User: The target is a cyclic nucleotide-binding domain-containing protein from Bacteroidota: MSAFDVFSSLSLFRQVTHEDLLSLIPRITLDFCTYAPGERIMDEESEPLGLVYLLEGRVLGRHGDSRLYFGPGDLLTFAGLYGRDKRAYIGLEAIEKTRVLVVDAKSLLFLMQQHSAIMATYLGWLSDAADPVRCLHTLSERQHHVDDRP

The starting design is a 70-residue minibinder: SLLEALGELRQFAEDQARVARMVIEPDPERNALRVRLSLYDDERGRYVIYDYFLTVDPDGEIVSIERRVN

This is the structural model for those sequences.
Amino acid sequence: MSAFDVFSSLSLFRQVTHEDLLSLIPRITLDFCTYAPGERIMDEESEPLGLVYLLEGRVLGRHGDSRLYFGPGDLLTFAGLYGRDKRAYIGLEAIEKTRVLVVDAKSLLFLMQQHSAIMATYLGWLSDAADPVRCLHTLSERQHHVDDRP
Amino acid sequence: SLLEALGELRQFAEDQARVARMVIEPDPERNALRVRLSLYDDERGRYVIYDYFLTVDPDGEIVSIERRVN
Repeated sequence: MSAFDVFSSLSLFRQVTHEDLLSLIPRITLDFCTYAPGERIMDEESEPLGLVYLLEGRVLGRHGDSRLYFGPGDLLTFAGLYGRDKRAYIGLEAIEKTRVLVVDAKSLLFLMQQHSAIMATYLGWLSDAADPVRCLHTLSERQHHVDDRP
Repeated sequence: SLLEALGELRQFAEDQARVARMVIEPDPERNALRVRLSLYDDERGRYVIYDYFLTVDPDGEIVSIERRVN
């Protein structure tokens, strides 16, 4: 997949023109990481890494006895970035070789300040996550092992 | 273009190492974009760092590239 496909395929930039994307990328920090199977991505109770896209692989989320499964295209973290208590409640571990993109909170705030469509997208994600019915539905779907989903 | 160059550097990093990290960030002192590749060297037990400093015009075309190995 070319770099154009990666950036243009991200839901954060869905409403952003190529020209605007070219002007924004040099002004932020983008962190592409690769994790081996079993490697810890983020500890429970730690400060969130940022907005984390799962690009390739499979990830297990843990909180106590609860387990959540994530696959390509999923956002691993996005919500706890700007709260008063900047702690990740869920720990993340790679189940297989996994590639992610991290956009730190400072860079994401900058993007939202520069482009209203990015802010609208992020606010939409937060609004959906705050809805109790949508939250329960999402949790039910993610509690099944990734291999059990079509 | 900038997006094409970033894609090629990402692919290079992923092809060259068992564990790879690529950080793209501004370098205001150089008036450039720094692309830092961290490639784990199993024999030395440490990361080898490649820095690429990309100077980009307002249209997103690359004007110059400087490479450093650390």

How does it sit on the target?

Model: Its first strand pairs with a target strand, with backbone hydrogen bonds from binder Ala20, Met22 and Ile24 to target Thr34, Phe32 and Leu30. On its first helix, Leu2 rests on target Pro26, Leu3 on Phe4, Phe7 and Leu22, and Arg10 on Phe32. Binder Glu14 and Arg21 form salt bridges with target Arg99 and Asp31. These structures and all the binding effects that follow, however believable, are computed rather than measured.

User: What does Met22Leu do to the binder?

Model: The modelled interaction gets weaker. Leucine keeps the backbone bond to target Phe32 and packs against its ring, but binder Ile24 loses contact with that ring. The branched side chain may fit this strand position less easily than flexible methionine.

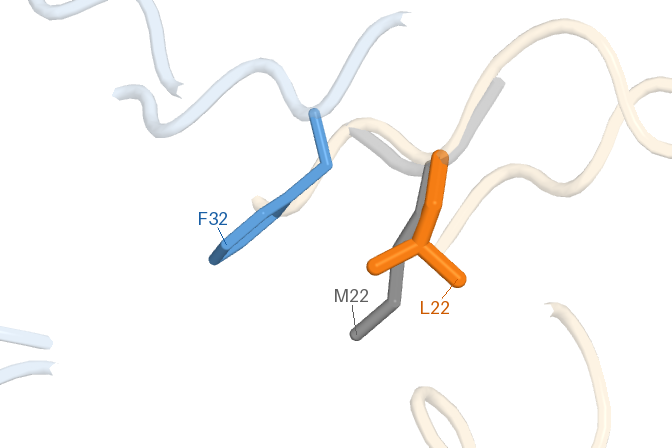
Met22Leu beside target Phe32, with the old side chain gray, the new one orange and target residues blue. Each close-up shows one of several predicted models, with close polar atoms joined by dashes; the discussion ignores those that don't recur across predictions.

User: And Glu4Asp?

Model: The predicted effect is neutral. Neither acid makes a lasting target contact from this helix position, so the starting design remains the running best.

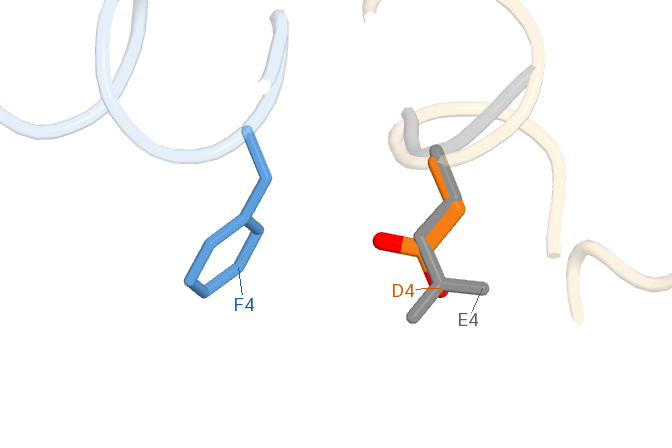
Glu4Asp with target Phe4.

User: What about Leu2Arg/Glu4Gln/Leu6Met/Glu25Met?

Model: This variant is a poorer predicted binder, with no reliable placement on the target. Binder Leu2 and Glu25 had rested on target Pro26 and Thr29. A charge may suit the proline ring badly, but no single replacement can be blamed.

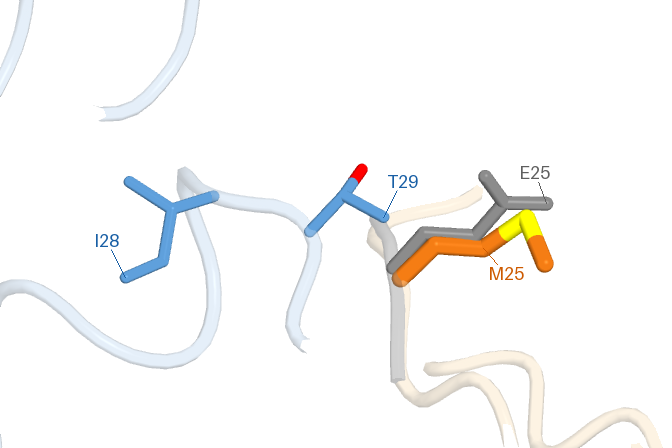
Glu25Met with target Ile28 and Thr29.

User: How does Ser1Asp fare?

Model: It brings a predicted gain and becomes the running best. Serine at the binder's tip had no stable contact, whereas aspartate hydrogen-bonds to target His18 and lies against Leu22. Its carboxylate is a good acceptor for a histidine, which probably explains the gain.

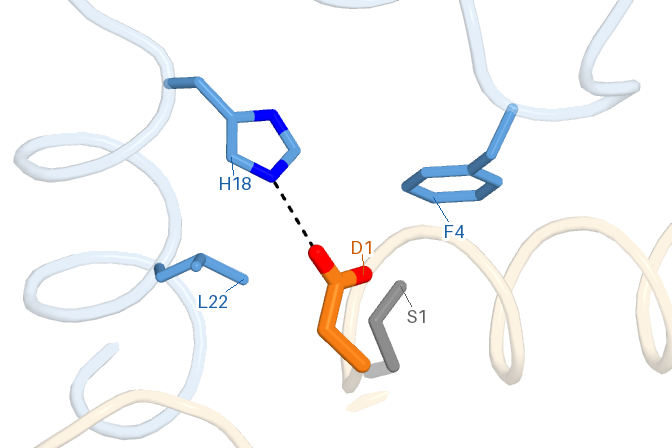
Ser1Asp with target Phe4, His18 and Leu22.

User: With Asp1 in place, what does Leu2Ser/Val19Ser/Glu25Asp/Leu33Asn do?

Model: The predicted loss is large, and the binder's position becomes uncertain. Leu2 and the second strand's Leu33 both covered target Pro26. Making them polar plausibly removes a hydrophobic support, though the other replacements may contribute.

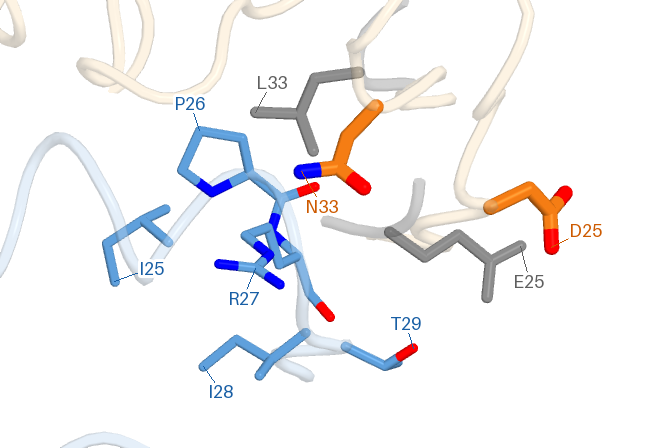
Leu33Asn and Glu25Asp, overlaid on the earlier pose, with target Ile25, Pro26, Arg27, Ile28 and Thr29.

User: And Glu25Tyr?

Model: It is computed to be unfavorable. Tyrosine lies against target Thr29 just as glutamate did, so the contacts do not explain the loss.

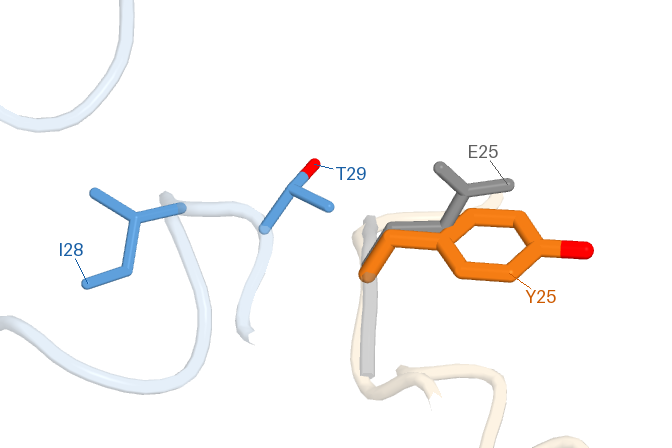
Glu25Tyr with target Ile28 and Thr29.

User: What happens with Leu2Glu/Leu3Tyr/Gly7Thr/Gly60Asn?

Model: The modelled interaction gets much weaker. Binder Leu2 had touched target Pro26, and Leu3 had nestled among Phe4, Phe7, His18, Leu21 and Leu22. Their replacements hold no stable contact. The binder shifts, Asp1 leaves target His18, and Arg10 leaves target Phe32. New hydrogen bonds to target Thr29 and Thr34 apparently cannot make up for the lost helix contacts.

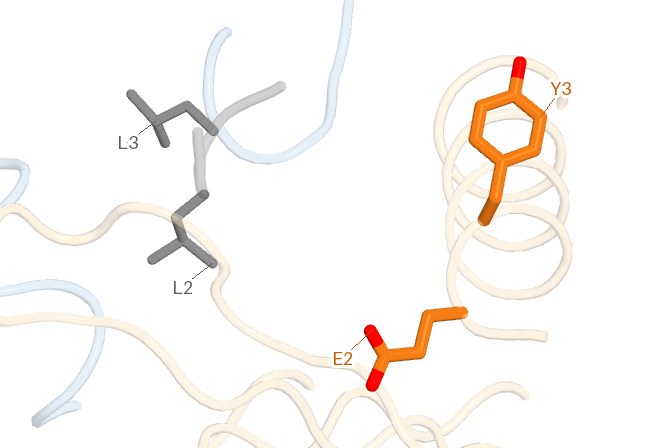
Leu3Tyr and Leu2Glu, with the old binder overlaid on the new pose and no target residue near enough to draw.

User: What does Met22Leu do alongside Asp1?

Model: It again gives a poorer predicted binder. Leucine packs on target Phe32 as before, but now binder Ala20 loses its backbone bond to target Thr34. In both settings a nearby strand contact disappears, suggesting that leucine disturbs the fit.

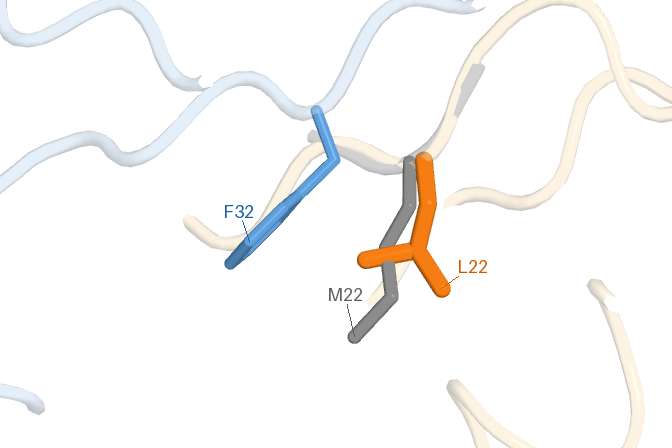
Met22Leu with target Phe32.

User: How about Arg10Met?

Model: The predicted effect is positive, and Met10 joins Asp1 in the running best. Arginine touched only target Phe32, while methionine also reaches Ala3, Val6 and Phe7. A flexible, uncharged side chain seems to suit this oily patch. Binder Leu3 also gains contact with target Ala3, though the Glu14 salt bridge and Ala20 backbone bond are lost.

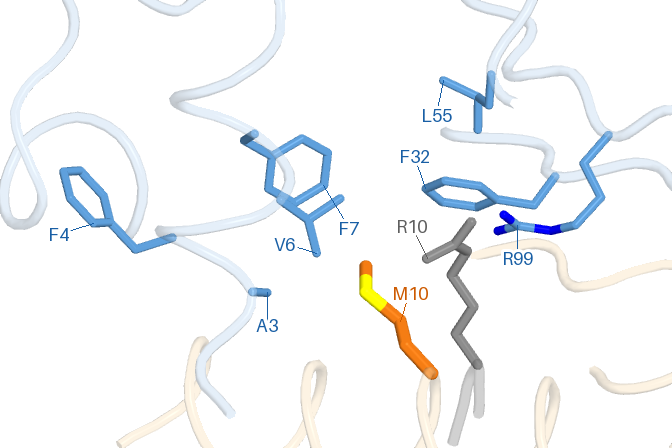
Arg10Met with target Ala3, Val6, Phe7, Phe32 and nearby residues.

User: And Pro26Gly in the binder?

Model: The modelled interaction is about unchanged, so proline stays. Glycine gives up the packing on target Arg27 and Ile28, and binder Asp1 and Leu2 lose some packing too. New contacts from binder Leu6 to target Ala3 and Ile25, and from Met22 to target Phe32, may compensate.

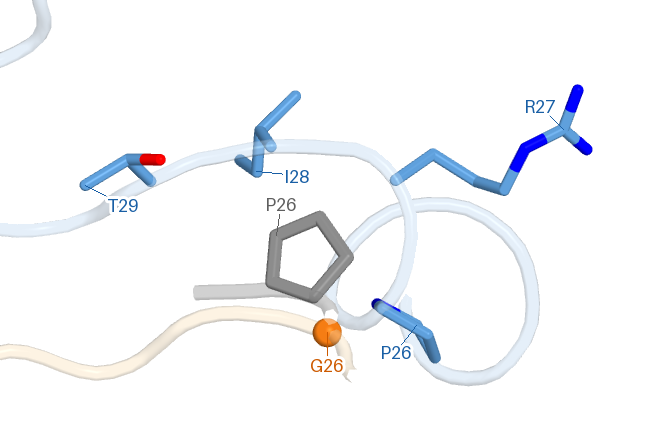
Pro26Gly with target Pro26, Arg27, Ile28 and Thr29.

User: What comes of Asp1Glu/Leu3Ala/Glu4Arg/Glu25His?

Model: A large predicted loss, with no dependable binding pose. Alanine is probably too small to fill Leu3's place against target Phe4 and Leu22. However, the residues that hydrogen-bonded to target His18 and Thr29 change too, so the cause is not isolated.

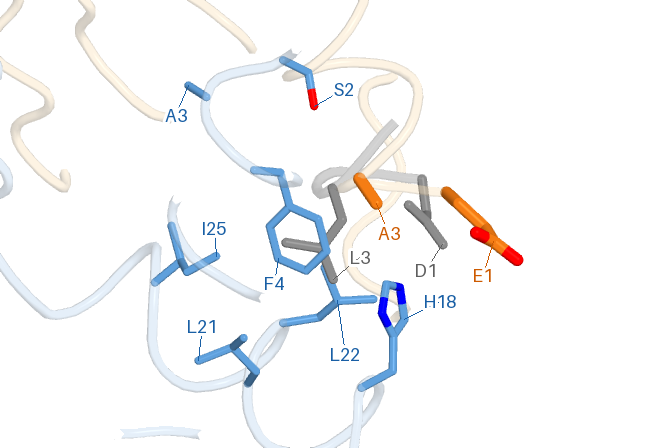
Leu3Ala and Asp1Glu with target Phe4, His18, Leu22 and their neighbors.

User: And Leu3Glu/Met22Ala/Ile24Asn/Glu25Gly?

Model: This is computed to be strongly unfavorable, and the placement is again uncertain. A charge replaces the leucine that faced target Phe4 and Leu22. Meanwhile three consecutive strand residues give way to ones less inclined to form a strand, which could undermine the pairing with target Leu30 and Phe32.

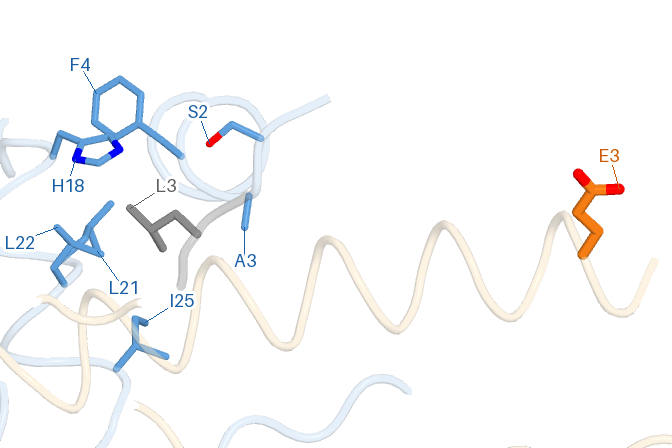
Leu3Glu, overlaid on the earlier pose, with target Phe4, His18, Leu21, Leu22 and Ile25.

User: What about Leu3Ile/Ala20Met/Arg21Ala/Ile24Ala?

Model: It is a far poorer predicted binder. Isoleucine packs on target Leu21, Leu22 and Ile25 but misses Ala3, Phe4 and His18. Binder positions 20 and 24 keep their backbone bonds, yet Ala21 cannot reproduce arginine's salt bridge to target Asp31 or its packing on Cys33. Binder Met10 also leaves target Ala3 and Phe32. These losses seem to outweigh the few gains, including a restored Glu14 salt bridge.

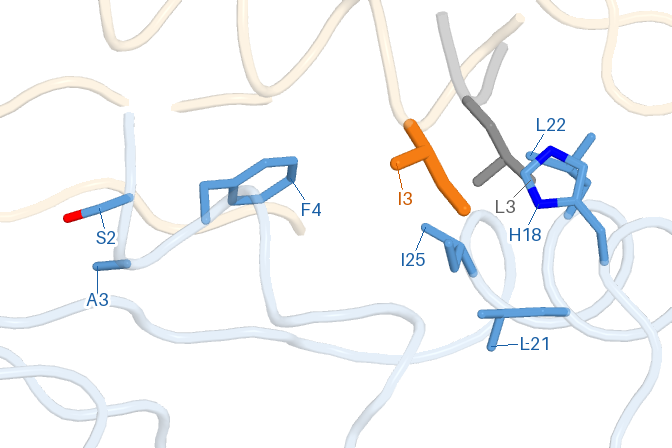
Leu3Ile with target Phe4, His18, Leu21, Leu22 and Ile25.

User: How does Ala5Val/Ala20Tyr/Ala32Val/Ile65Met do?

Model: The modelled interaction gets stronger, and all four carry into the running best. Only Tyr20 has steady target contacts, adding packing and another hydrogen bond at Thr34. Binder Leu2 and Leu3 gain target Ile25, Leu3 leaves target Ala3, and Glu14 pairs with target Arg99 again. Tyrosine, which suits strands, is a plausible contributor, but the other three could act through the binder's fold.

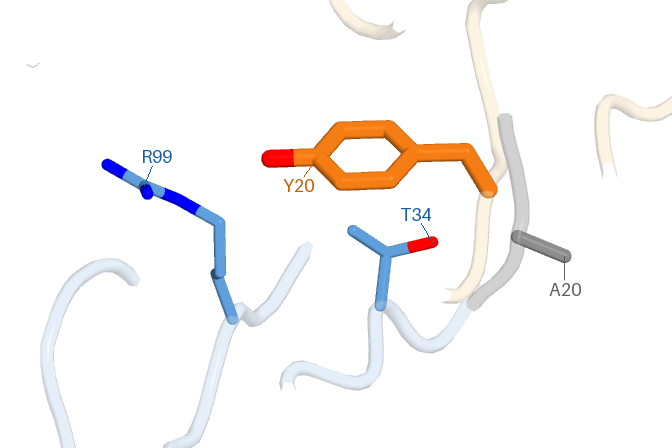
Ala20Tyr with target Thr34 and Arg99.

User: And Leu3Glu/Met10Gln/Val19Asp/Glu25Gly?

Model: The predicted effect is negative. Binder Glu3 keeps target Phe4 and hydrogen-bonds to His18, but loses leucine's other packing and sits near Asp5, a like charge. Binder Gln10 trades target Phe32 for backbone bonds to Met1 and Ala3, and Gly25 only grazes target Thr29. Binder Asp1 and Glu14 lose their partners as well. Polar contacts appear to be a poor substitute for hydrophobic packing here.

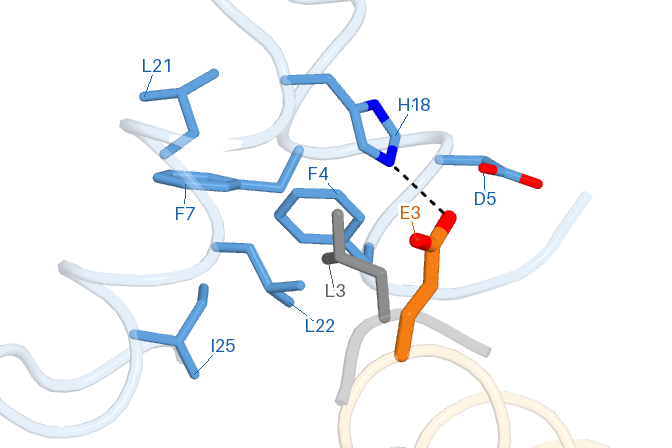
Leu3Glu with target Phe4, Asp5, Phe7, His18 and nearby residues.

User: What does Gly7Ser do?

Model: It makes no clear predicted difference. Glycine in the binder's helix only brushed target Ser2 and Ala3, while serine packs on Ser2 and hydrogen-bonds to the Ala3 backbone. That bond may simply replace one to water. Glycine stays.

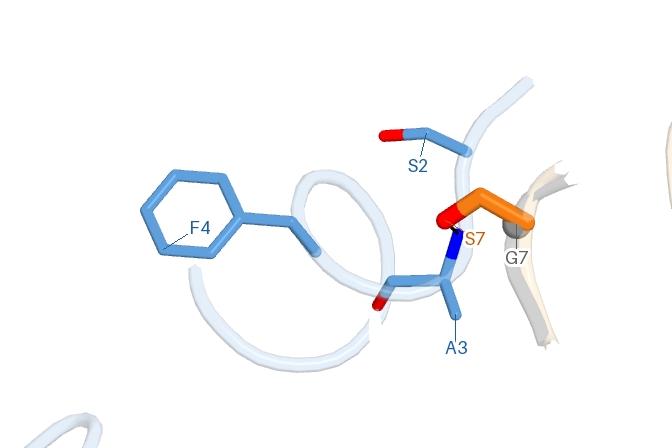
Gly7Ser with target Ser2, Ala3 and Phe4.

User: And Gly7Thr?

Model: It too is computed to be neutral and is not kept. Threonine makes the same contacts with target Ser2 and Ala3 as serine, so this position seems to accept a small hydroxyl side chain without benefiting.

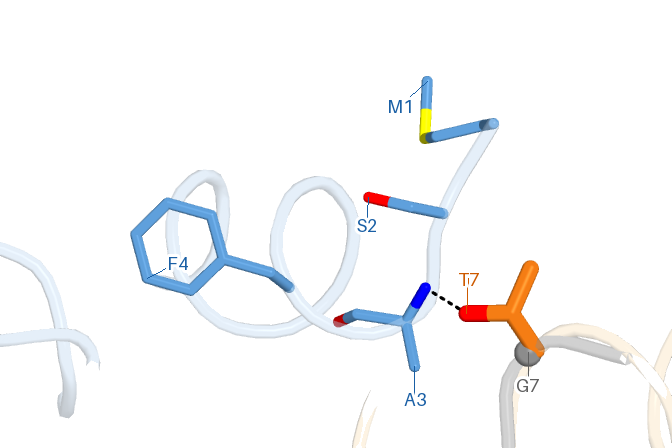
Gly7Thr with target Met1, Ser2, Ala3 and Phe4.

User: Which design comes out best overall?

Model: The one carrying Ser1Asp/Ala5Val/Arg10Met/Ala20Tyr/Ala32Val/Ile65Met. It is a far better predicted binder than the start, with a confidently modelled interface.

Its sequence is: DLLEVLGELMQFAEDQARVYRMVIEPDPERNVLRVRLSLYDDERGRYVIYDYFLTVDPDGEIVSMERRVN

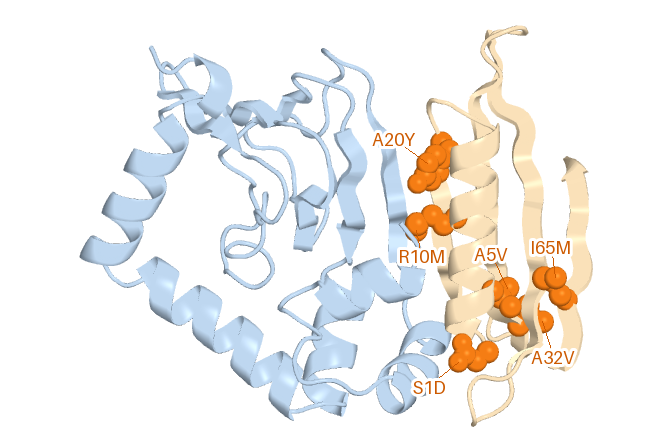
The final complex, with the target pale blue, the binder pale orange and side chains that differ from the start as orange spheres.

User: So what does this target want from a binder?

Model: The predictions favor strand pairing backed by hydrophobic packing. Binder positions 20, 22 and 24 bond to the backbone of target Thr34, Phe32 and Leu30. Methionine is preferred to leucine at 22, and the best design has tyrosine at 20 and isoleucine at 24.

In the helix, they favor leucine at 3 for the patch around target Phe4, Phe7 and Leu22, and methionine over arginine at 10 beside target Phe32. Binder Leu2 and Leu33 cover target Pro26. The evidence for these three leucines comes only from combined replacements.

Around that core, binder Asp1 suits target His18, while Arg21 and Glu14 complement target Asp31 and Arg99. Binder positions 4, 7 and 26 tolerate the single replacements tried. The predictions argue against tyrosine at 25, and against combinations that shrink the leucines, make them polar or strip side chains from the pairing strand.